# Side-chain swaps in a nanobody against an OmpR family regulator

The target is a DNA-binding response regulator of the OmpR family, from Paracoccaceae, and the sequence may cover just one domain.

Target sequence: MWGSRSISPRSRRGSGLMCAGATAAGATEVGLGALRVDLAGRRVYGPGGEVRLTAREWAVLALLVAARGRVQSRAMLEDALYSFDEEIAGNAVEVYVSRLRGKLGADVIETRRGLGYLVR

Starting binder, a 118-residue nanobody: EVQLQASGGGLVQPGGSLRLSCAASGITSSIFKMSWYRQAPGKQREVVATITDEYLIQYQDSVEGRFTISRDMAKNTVYLQMNSLKPEDTAVYFCNAVIYRGGKEEYWGQGTQVTVSS

In silico complex, binder last:
């Protein structure tokens, strides 16, 4: 990591206030319990360091974190997963949520039956 | 009534740059996803870049590293910065917005022509 820190001082994404060091609400790095989620860098860190995610796992996590506190329906998650892919498995969202729970913790993603998923 | 207004197209030499803008009006709720599509003569419309919420950004392989999608949440506007343009980028570019209000709603802007010509 540049500059001897896990958060690069020159890390910037998009326009607006995220360039101010990525610590504001909606900024580059978001805390979820013991996890740190770097939205701009597309990385997540647990107590033991970086947890590697596939592109599809990242897409699910990133959407849930960006919408933190709001339920994301299965249809919304499918739209995010398959913007460029015309083929989807019938249970793909459930598979990726299960993989994320295995990698990041059983309680990281909450299921709201009949509605979808959220993170707090 | 939701309407999308795309602009910023034009004629440019290879290696040049253009910035497309698409402003959404008539919006009273958050736009879930905004995308740029393009359609060249005789070809099917294809997705170029997508931004879902603020941070999930995806690009077609042929444009990654050259094009940058971004949005201004306060203005409900999506941008496409196109650098290092090539003749194969010539197309009509369309913006698209998806909103979830009790169901999925999808809106399209009129296209803006981008021509890359040596």
């Amino acid at each position: 990591m540049w500059g001897s820190r896990s958060i690069s001082p020159r890390s910037r994404r998009g326009s607006g206030l995220m360039c101010a060091g990525a610590t504001a609400a909606g900024a580059t790095e978001v805390g979820l319990g013991a996890l740190r989620v770097d939205l701009a860098g597309r990385r997540v860190y647990g107590p033991g360091g970086e947890v590697r995610l596939t592109a599809r796992e990242w897409a699910v996590l990133a959407l849930l974190v960006a919408a933190r506190g709001r339920v994301q329906s299965r249809a919304m998650l499918e739209d995010a997963l398959y913007s460029f892919d015309e083929e989807i498995a019938g249970n793909a969202v459930e598979v990726y949520v299960s993989r994320l729970r295995g990698k990041l913790g059983a309680d990281v993603i909450e299921t709201r039956r009949g509605l979808g998923y959220l993170v707090r | 009534e939701v309407q999308l207004q795309a602009s910023g197209g034009g004629l440019v030499q290879p290696g040049g740059s253009l910035r497309l803008s698409c402003a959404a009006s008539g919006i009273t709720s958050s736009i879930f996803k905004m995308s740029w599509y393009r359609q060249a003569p005789g070809k099917q419309r294809e997705v170029v870049a997508t931004i879902t919420d603020e941070y999930l950004i995806q690009y077609q392989d042929s444009v990654e590293g050259r094009f940058t999608i971004s949005r201004d949440m306060a203005k409900n506007t999506v941008y496409l910065q196109m650098n290092s343009l090539k003749p194969e980028d010539t197309a009509v570019y369309f913006c698209n917005a998806v909103i979830y209000r009790g169901g999925k709603e999808e809106y399209w802007g009129q296209g803006t022509q981008v021509t890359v010509s040596s």

The site is mostly helical. Target residues W58, A59, A62, L63, A66, A75, M76 and A80 form a largely nonpolar surface, joined by the acidic D79. Around it lie R42, on a strand, and the loop residues L39, A40, S83 and F84.

Binder residues are numbered sequentially, without an antibody scheme. At the start, the binder's F32 in CDR1 rests on target L63 and M76, while CDR2 stretches from target L39 to F84. The binder's K33, along with Y100 and K104 in CDR3, converges on target D79.

Every structure and outcome here is computed, and nothing has been measured. Each variant is built on the current lead, the best design so far, and replaces it only if predicted to bind better.

## K33S, D53E, Q58L and K104R

The first variant combines K33S, D53E, Q58L and K104R, and its predicted hold on the target is looser. Serine is too short to keep K33's hydrogen bonds to target S83 and the D79 backbone, and E53 gives up target A66 to graze R70. L58 still meets target F84, and R104 keeps the salt bridge to D79. The lost hydrogen bonds are a plausible cost, but the binder also shifts, and no swap is tested alone. The starting design remains the lead.

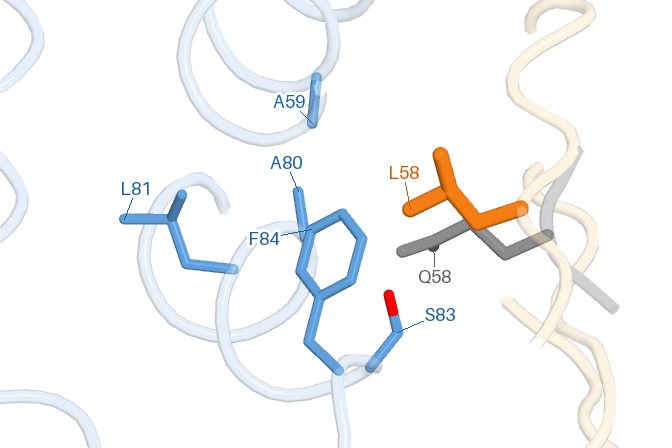
Q58L beside target A80, S83 and F84, with the old side chain gray, the new one orange and target residues blue. Here and below, any dashes link polar atoms that lie close in one sampled model; the discussion ignores those that don't recur across predictions.

## I57R and Y100F

For this binder, I57R with Y100F is predicted to help binding. Position 57, in CDR2, hydrogen-bonds to target R42 through its backbone, so arginine preserves that link. Removing the hydroxyl at 100 costs hydrogen bonds to target A75 and D79, but the ring lies against A75, M76 and D79. Binder F32 also gains contact with target D79, and binder T50 with F84. Packing may matter more here than the hydroxyl, though the swaps share the credit. Both enter the lead.

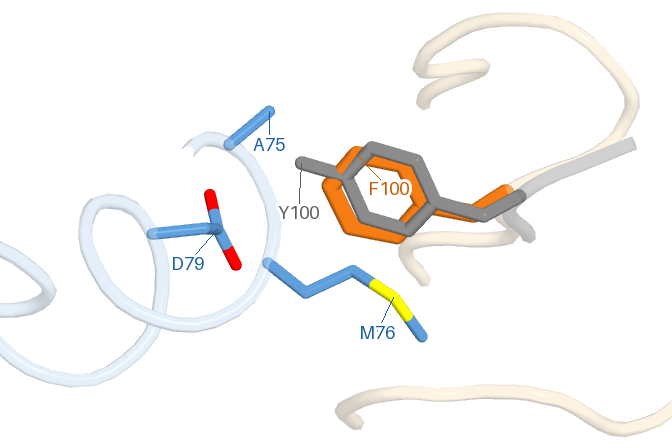
Y100F against target A75, M76 and D79.

## F32L, K33I, T52I and Y59F

The binder is altered by F32L, K33I, T52I and Y59F, and its modelled grip is greatly loosened. No reliable placement emerges, so the new contacts are unknown. T52 and Y59 in CDR2 only graze the target in the lead. The CDR1 swaps look costlier, since they remove a ring from target L63 and M76 and a positive charge from beside D79. All four are dropped.

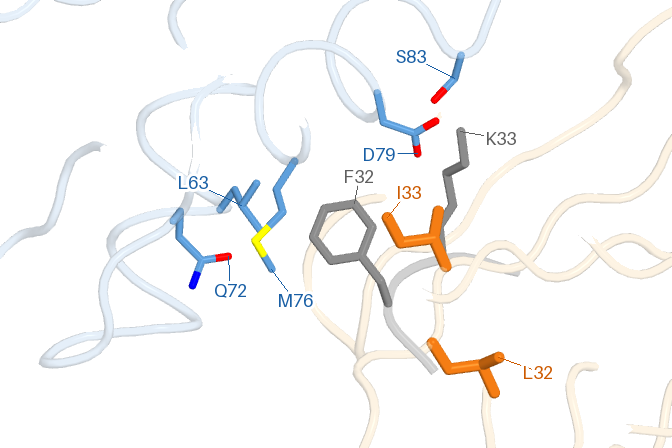
F32L and K33I laid onto the lead's pose, near target L63, M76, D79 and S83.

## S30E

When introduced into this binder, S30E has essentially no effect on predicted binding. The CDR1 serine has no stable partner, whereas glutamate reaches target R70 and forms a salt bridge. An ion pair at the rim of an interface competes with water, which may explain why it earns nothing. The lead keeps S30.

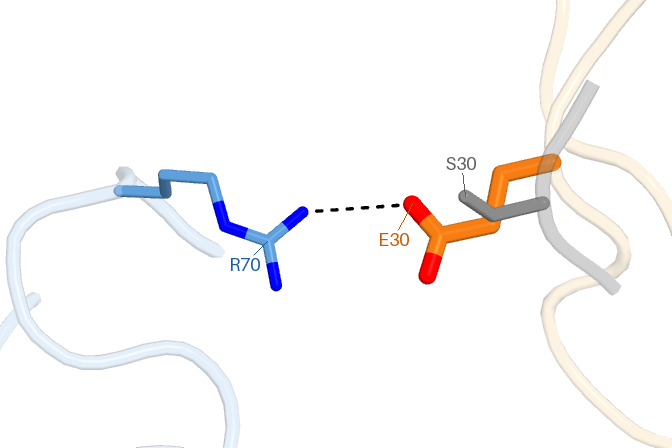
S30E beside target R70.

## F32L, K33R, D53M and K104I

For the variant carrying F32L, K33R, D53M and K104I, predicted affinity declines steeply. Its position on the target is uncertain. Arginine conserves the charge at 33, and methionine replaces an aspartate that touches target A66. However, isoleucine cannot make K104's salt bridge to target D79, and position 32 again loses its ring. Either loss could contribute, and the lead is unchanged.

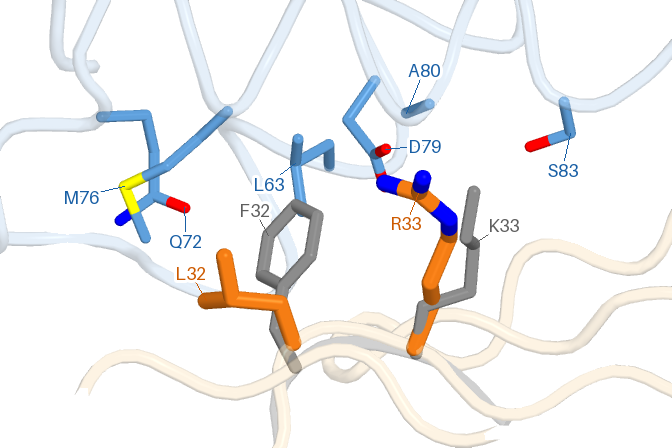
K33R and F32L laid onto the lead's pose, near target L63, M76, D79 and S83.

## F32L and F100W

Swap in F32L and F100W, and the nanobody is predicted to be a much weaker binder. L32 still touches target L63 and M76, trading D79 for A80. W100 keeps the phenylalanine's partners and adds a hydrogen bond to target D79. Yet the binder shifts, and its Q58 loses a hydrogen bond to the target A80 backbone. These contacts do not explain so large a drop. F32L has now appeared in three much weaker variants, though never alone. Neither swap is kept.

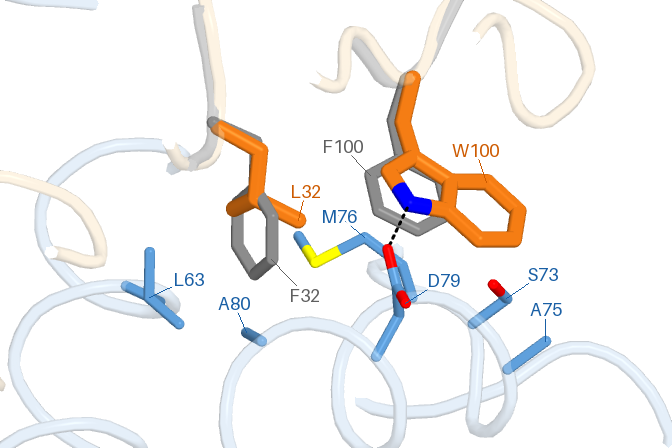
F32L and F100W near target L63, A75, M76 and D79, with the old binder laid onto the new pose.

## F32H, K33R, T52M and Q58V

With F32H, K33R, T52M and Q58V, the computed hold on the target is looser. Histidine keeps the ring contacts at 32 and adds hydrogen bonds to target D79 and the M76 backbone. R33 retains the D79 salt bridge but lacks the lysine's hydrogen bonds. M52 reaches target A80, while V58 cannot hydrogen-bond to it as glutamine does. The binder moves, and its V47 and T50 lose target F84. The lead stays, though a useful swap could be hidden in such a mixture.

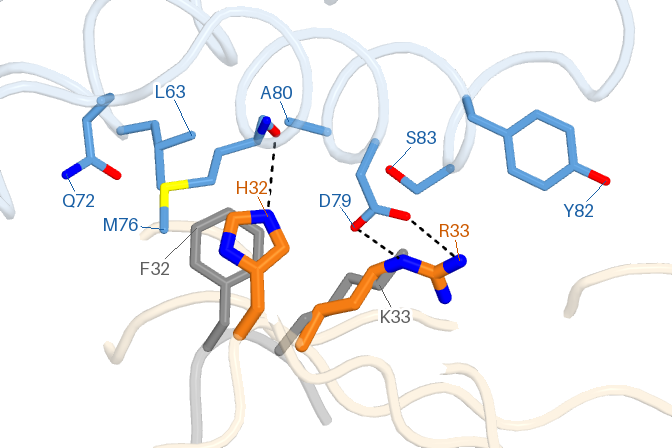
F32H and K33R near target L63, M76, D79 and S83.

## F100R

On its own, F100R is predicted to hinder binding severely. The model no longer settles on a dependable complex. Arginine might seem a natural partner for target D79, but the lead's ring also covers A75 and M76, and binder K33 and K104 already supply positive charge. This spot probably needs a nonpolar face more than another cation. F100 stays.

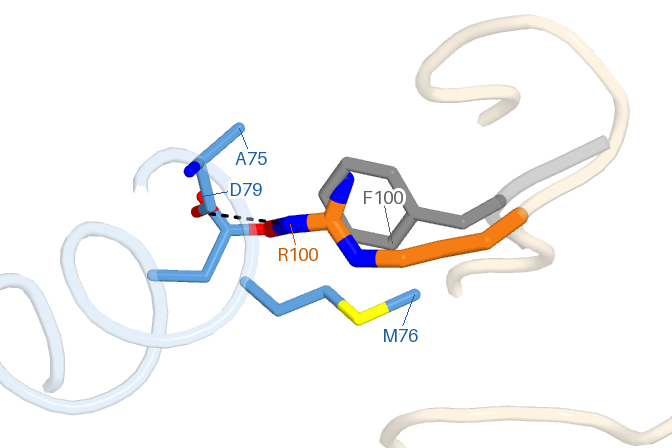
F100R near target A75, M76 and D79.

## R57W

The binder is altered by R57W, and its predicted grip is loosened. The backbone hydrogen bond to target R42 disappears as the binder shifts. Tryptophan instead meets I7 near the target's N-terminus, and binder Q58 picks up target W2. Contacts with a possibly flexible end of the chain may be poor compensation for disturbing CDR2. The lead retains R57.

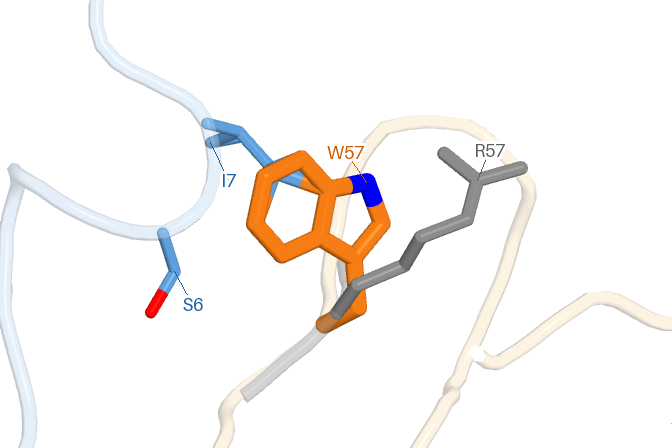
R57W near target S6 and I7, with the old binder laid onto the new pose.

## V98S and F100L

Introduced together, V98S and F100L greatly impair predicted binding. No trustworthy arrangement is found. V98, in CDR3, only brushes target D79 in the lead, though it may help support its own loop. Leucine at 100 stays nonpolar but lacks the flat face that covers target A75 and M76. Shape may therefore matter as well as hydrophobicity, although V98S could also be responsible. Both are discarded.

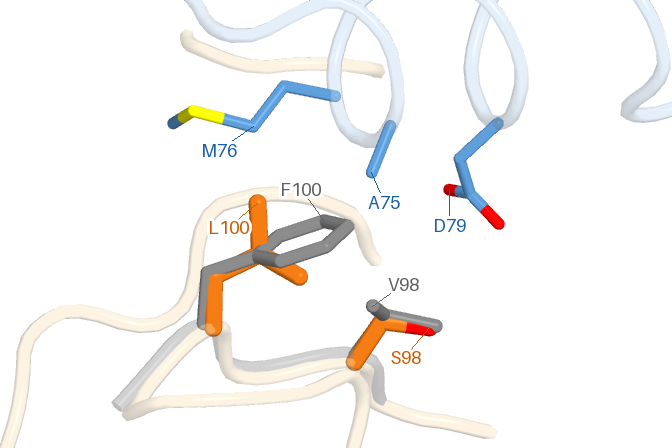
F100L and V98S laid onto the lead's pose, near target A75, M76 and D79.

## F32H, T50S, D53G and R57P

For the variant with F32H, T50S, D53G and R57P, predicted affinity improves. H32 again combines ring packing with hydrogen bonds to target D79 and the M76 backbone, which suits a spot where nonpolar surface meets an acid. In CDR2, S50 keeps target F84 but releases S83, and G53 lets go of A66. Proline, which has no backbone NH, loses the hydrogen bond to target R42.

The binder settles differently. Its Y55 gains target A40, its L56 gains A62, and its Q58 switches from the backbone of target A80 to that of Y82. Binder K33 loses its hydrogen bonds but keeps its salt bridge. Glycine and proline may reshape CDR2 favorably, but no single swap can claim the gain. All four join the lead.

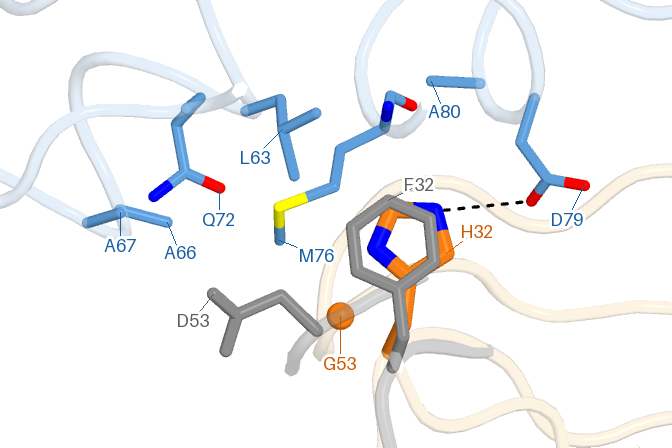
F32H and D53G near target L63, A66, M76 and D79.

## P57T

Swap in P57T and the result is a weaker binder, by prediction. Threonine hydrogen-bonds to target R42 through both backbone and side chain. But the binder shifts, its Y55 and L56 lose target A40 and A62, and its Q58 turns from target Y82 to A80 and S83. Proline's value may lie in how it seats the loop, which local hydrogen bonds do not replace. P57 stays.

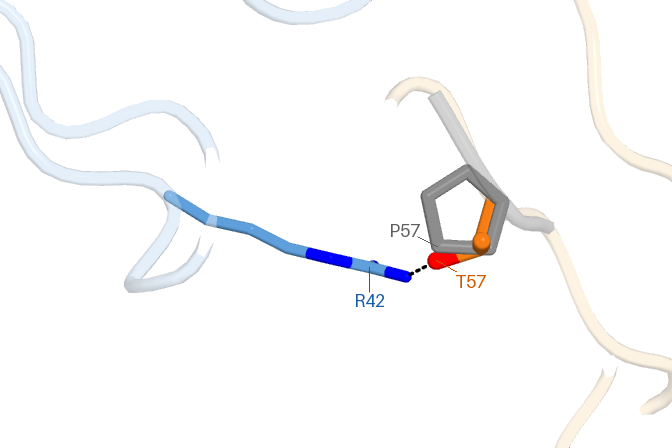
P57T beside target R42, with the old binder laid onto the new pose.

## T52V, Y55V, F100M and K104N

With T52V, Y55V, F100M and K104N, the predicted hold is far looser. V52 moves from target A80 to L63. V55 touches target A62 and A66, abandoning the tyrosine's links to L39, A40 and R42. M100 keeps the ring's partners, but neutral N104 loses the salt bridge to target D79. Binder H32 also loses target L63 and its hydrogen bond to M76. The damage seems spread across the shifted interface, and nothing is carried forward.

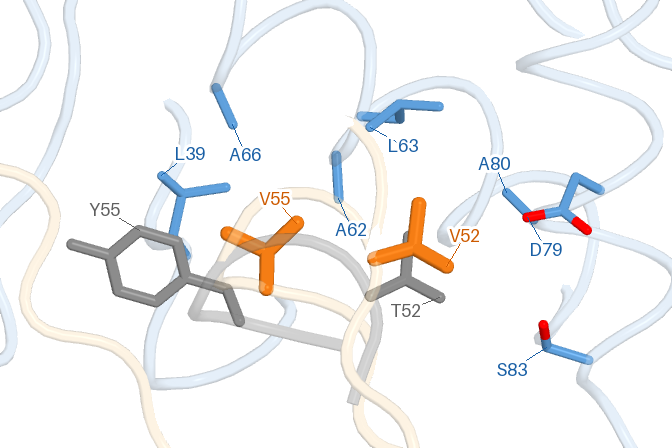
Y55V and T52V near target L39, A62, L63, A66 and A80.

## K33Q, T52N, L56F and Y59L

For this binder, K33Q, T52N, L56F and Y59L are expected to hinder binding badly. The complex cannot be modelled with confidence. Glutamine removes a charge facing target D79, asparagine brings an amide to target A80, and phenylalanine may crowd target A59 and A62, where leucine fits. Y59 offers little contact to lose. These explanations remain tentative, and the lead stands.

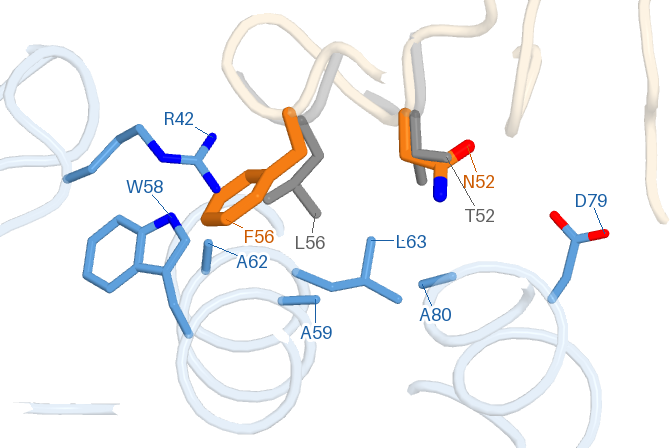
L56F and T52N laid onto the lead's pose, near target A59, A62 and A80.

## S50A, T52I, L56I and Y59T

The binder is altered by S50A, T52I, L56I and Y59T, all in CDR2, and its computed grip is loosened. A50 only skims target F84, as does T59. I52 keeps target A80, and I56 adds L63 to A59 and A62. Binder Q58 exchanges target Y82 for A80 and S83, as it does with P57T. Gains and losses look balanced, so the contacts give no clear cause. The swaps are set aside.

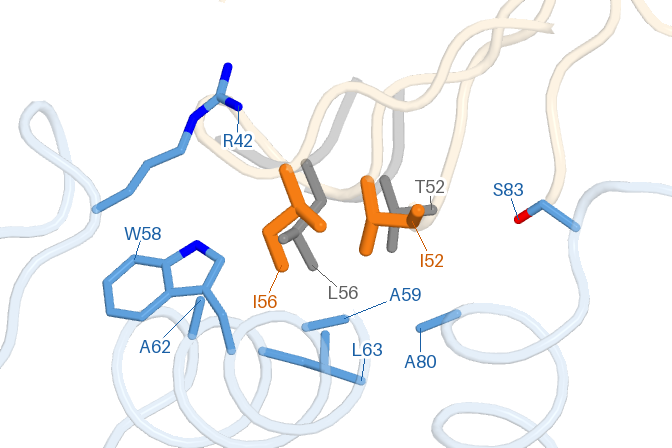
L56I and T52I near target A59, A62, L63 and A80.

## Q58R

When introduced alone, Q58R leaves predicted binding about the same. Arginine still lies against target F84, moves its hydrogen bond from the backbone of Y82 to that of L81, and adds a salt bridge to E87. Binder Q60, in the framework, loses target F84. As with S30E, a peripheral ion pair brings no net benefit. The lead keeps Q58.

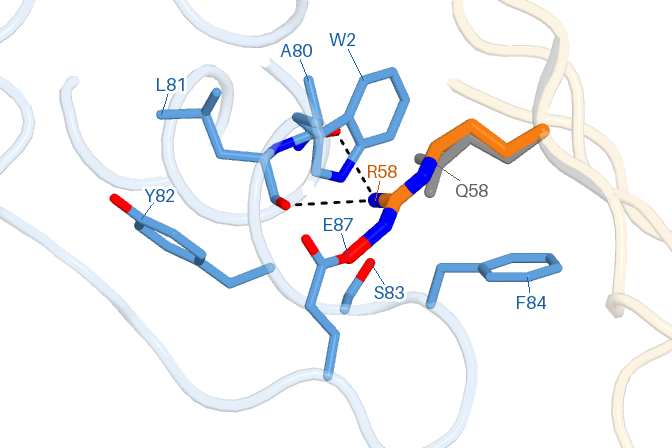
Q58R near target L81, Y82, F84 and E87, with the old binder laid onto the new pose.

## H32R, L56W, F100I and K104P

For the variant with H32R, L56W, F100I and K104P, predicted affinity falls sharply. No credible binding mode remains. Both rings beside target M76 are gone, proline removes a charge facing target D79, and tryptophan brings considerable bulk to target A59 and A62. Any of these could be costly, and none is adopted.

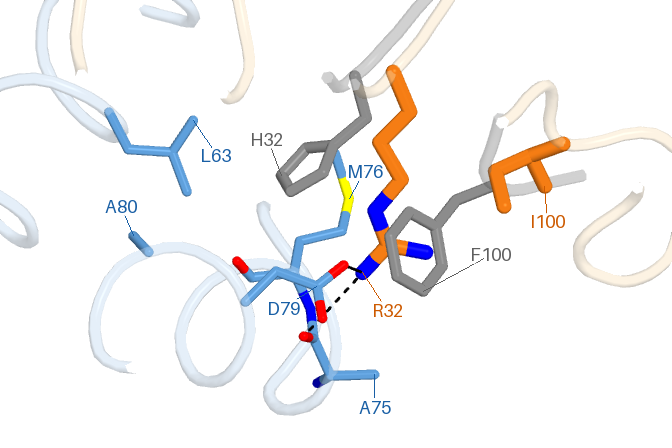
H32R and F100I near target L63, A75, M76 and D79.

## K33R

Swap in K33R alone and the nanobody becomes a stronger binder in the prediction. Arginine keeps the salt bridge to target D79 and also hydrogen-bonds to S83, probably because its broad guanidinium group can serve both. Binder L56 gains target L63, while binder Y55, Q58 and Q60 lose their links to target A40, Y82 and F84, respectively. K33R appears earlier in two variants predicted to be weaker, so its effect there is either masked or dependent on its neighbors. It joins the lead.

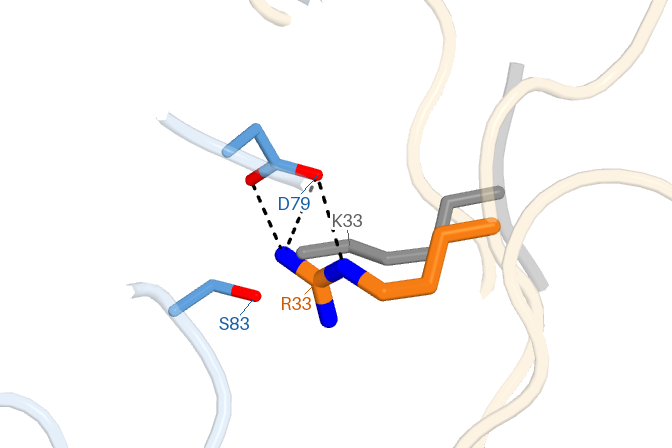
K33R beside target D79 and S83.

## The resulting design

The best design overall carries F32H, K33R, T50S, D53G, I57P and Y100F. It is predicted to bind far better than the start, with a confidently modelled interface.

Final sequence: EVQLQASGGGLVQPGGSLRLSCAASGITSSIHRMSWYRQAPGKQREVVASITGEYLPQYQDSVEGRFTISRDMAKNTVYLQMNSLKPEDTAVYFCNAVIFRGGKEEYWGQGTQVTVSS

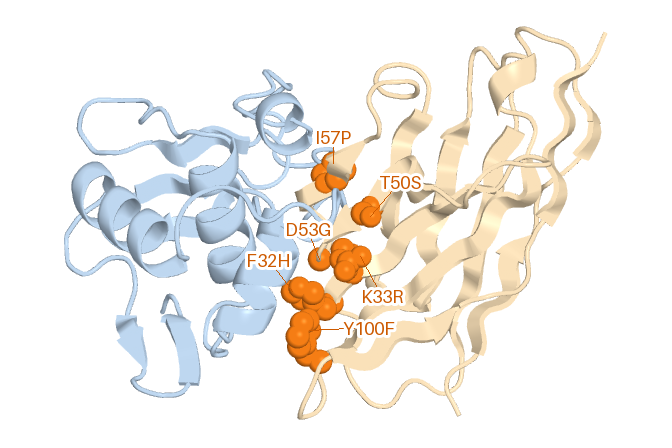
The final complex, with the target pale blue, the binder pale orange and side chains that differ from the start as orange spheres.

## What this target wants

The predictions favor a binder organized around target D79 and the nonpolar surface beside it. At binder position 32 they favor a ring over target L63 and M76, with histidine also able to hydrogen-bond to D79. At 100 they favor phenylalanine over target A75 and M76. Positive side chains at 33 and 104 flank D79, and arginine beats lysine at 33 in the final setting.

In CDR2, the favored residues are tyrosine at 55 against target L39 and A66, leucine at 56 against A59, A62 and L63, a small threonine at 52 against A80, and proline at 57 beside R42. Binder V47, S50 and Q58 gather around target F84, and arginine serves about equally well at 58.

The clearest swaps to avoid, each predicted to weaken binding on its own, are F100R, R57W and P57T. Leucine at 32, other replacements for F100, bulky rings at 56 and loss of charge at 33 or 104 also fare poorly, though only in combinations. Extra salt bridges to target R70 or E87 bring no predicted gain, so the predictions favor preserving the central fit over adding contacts at the rim.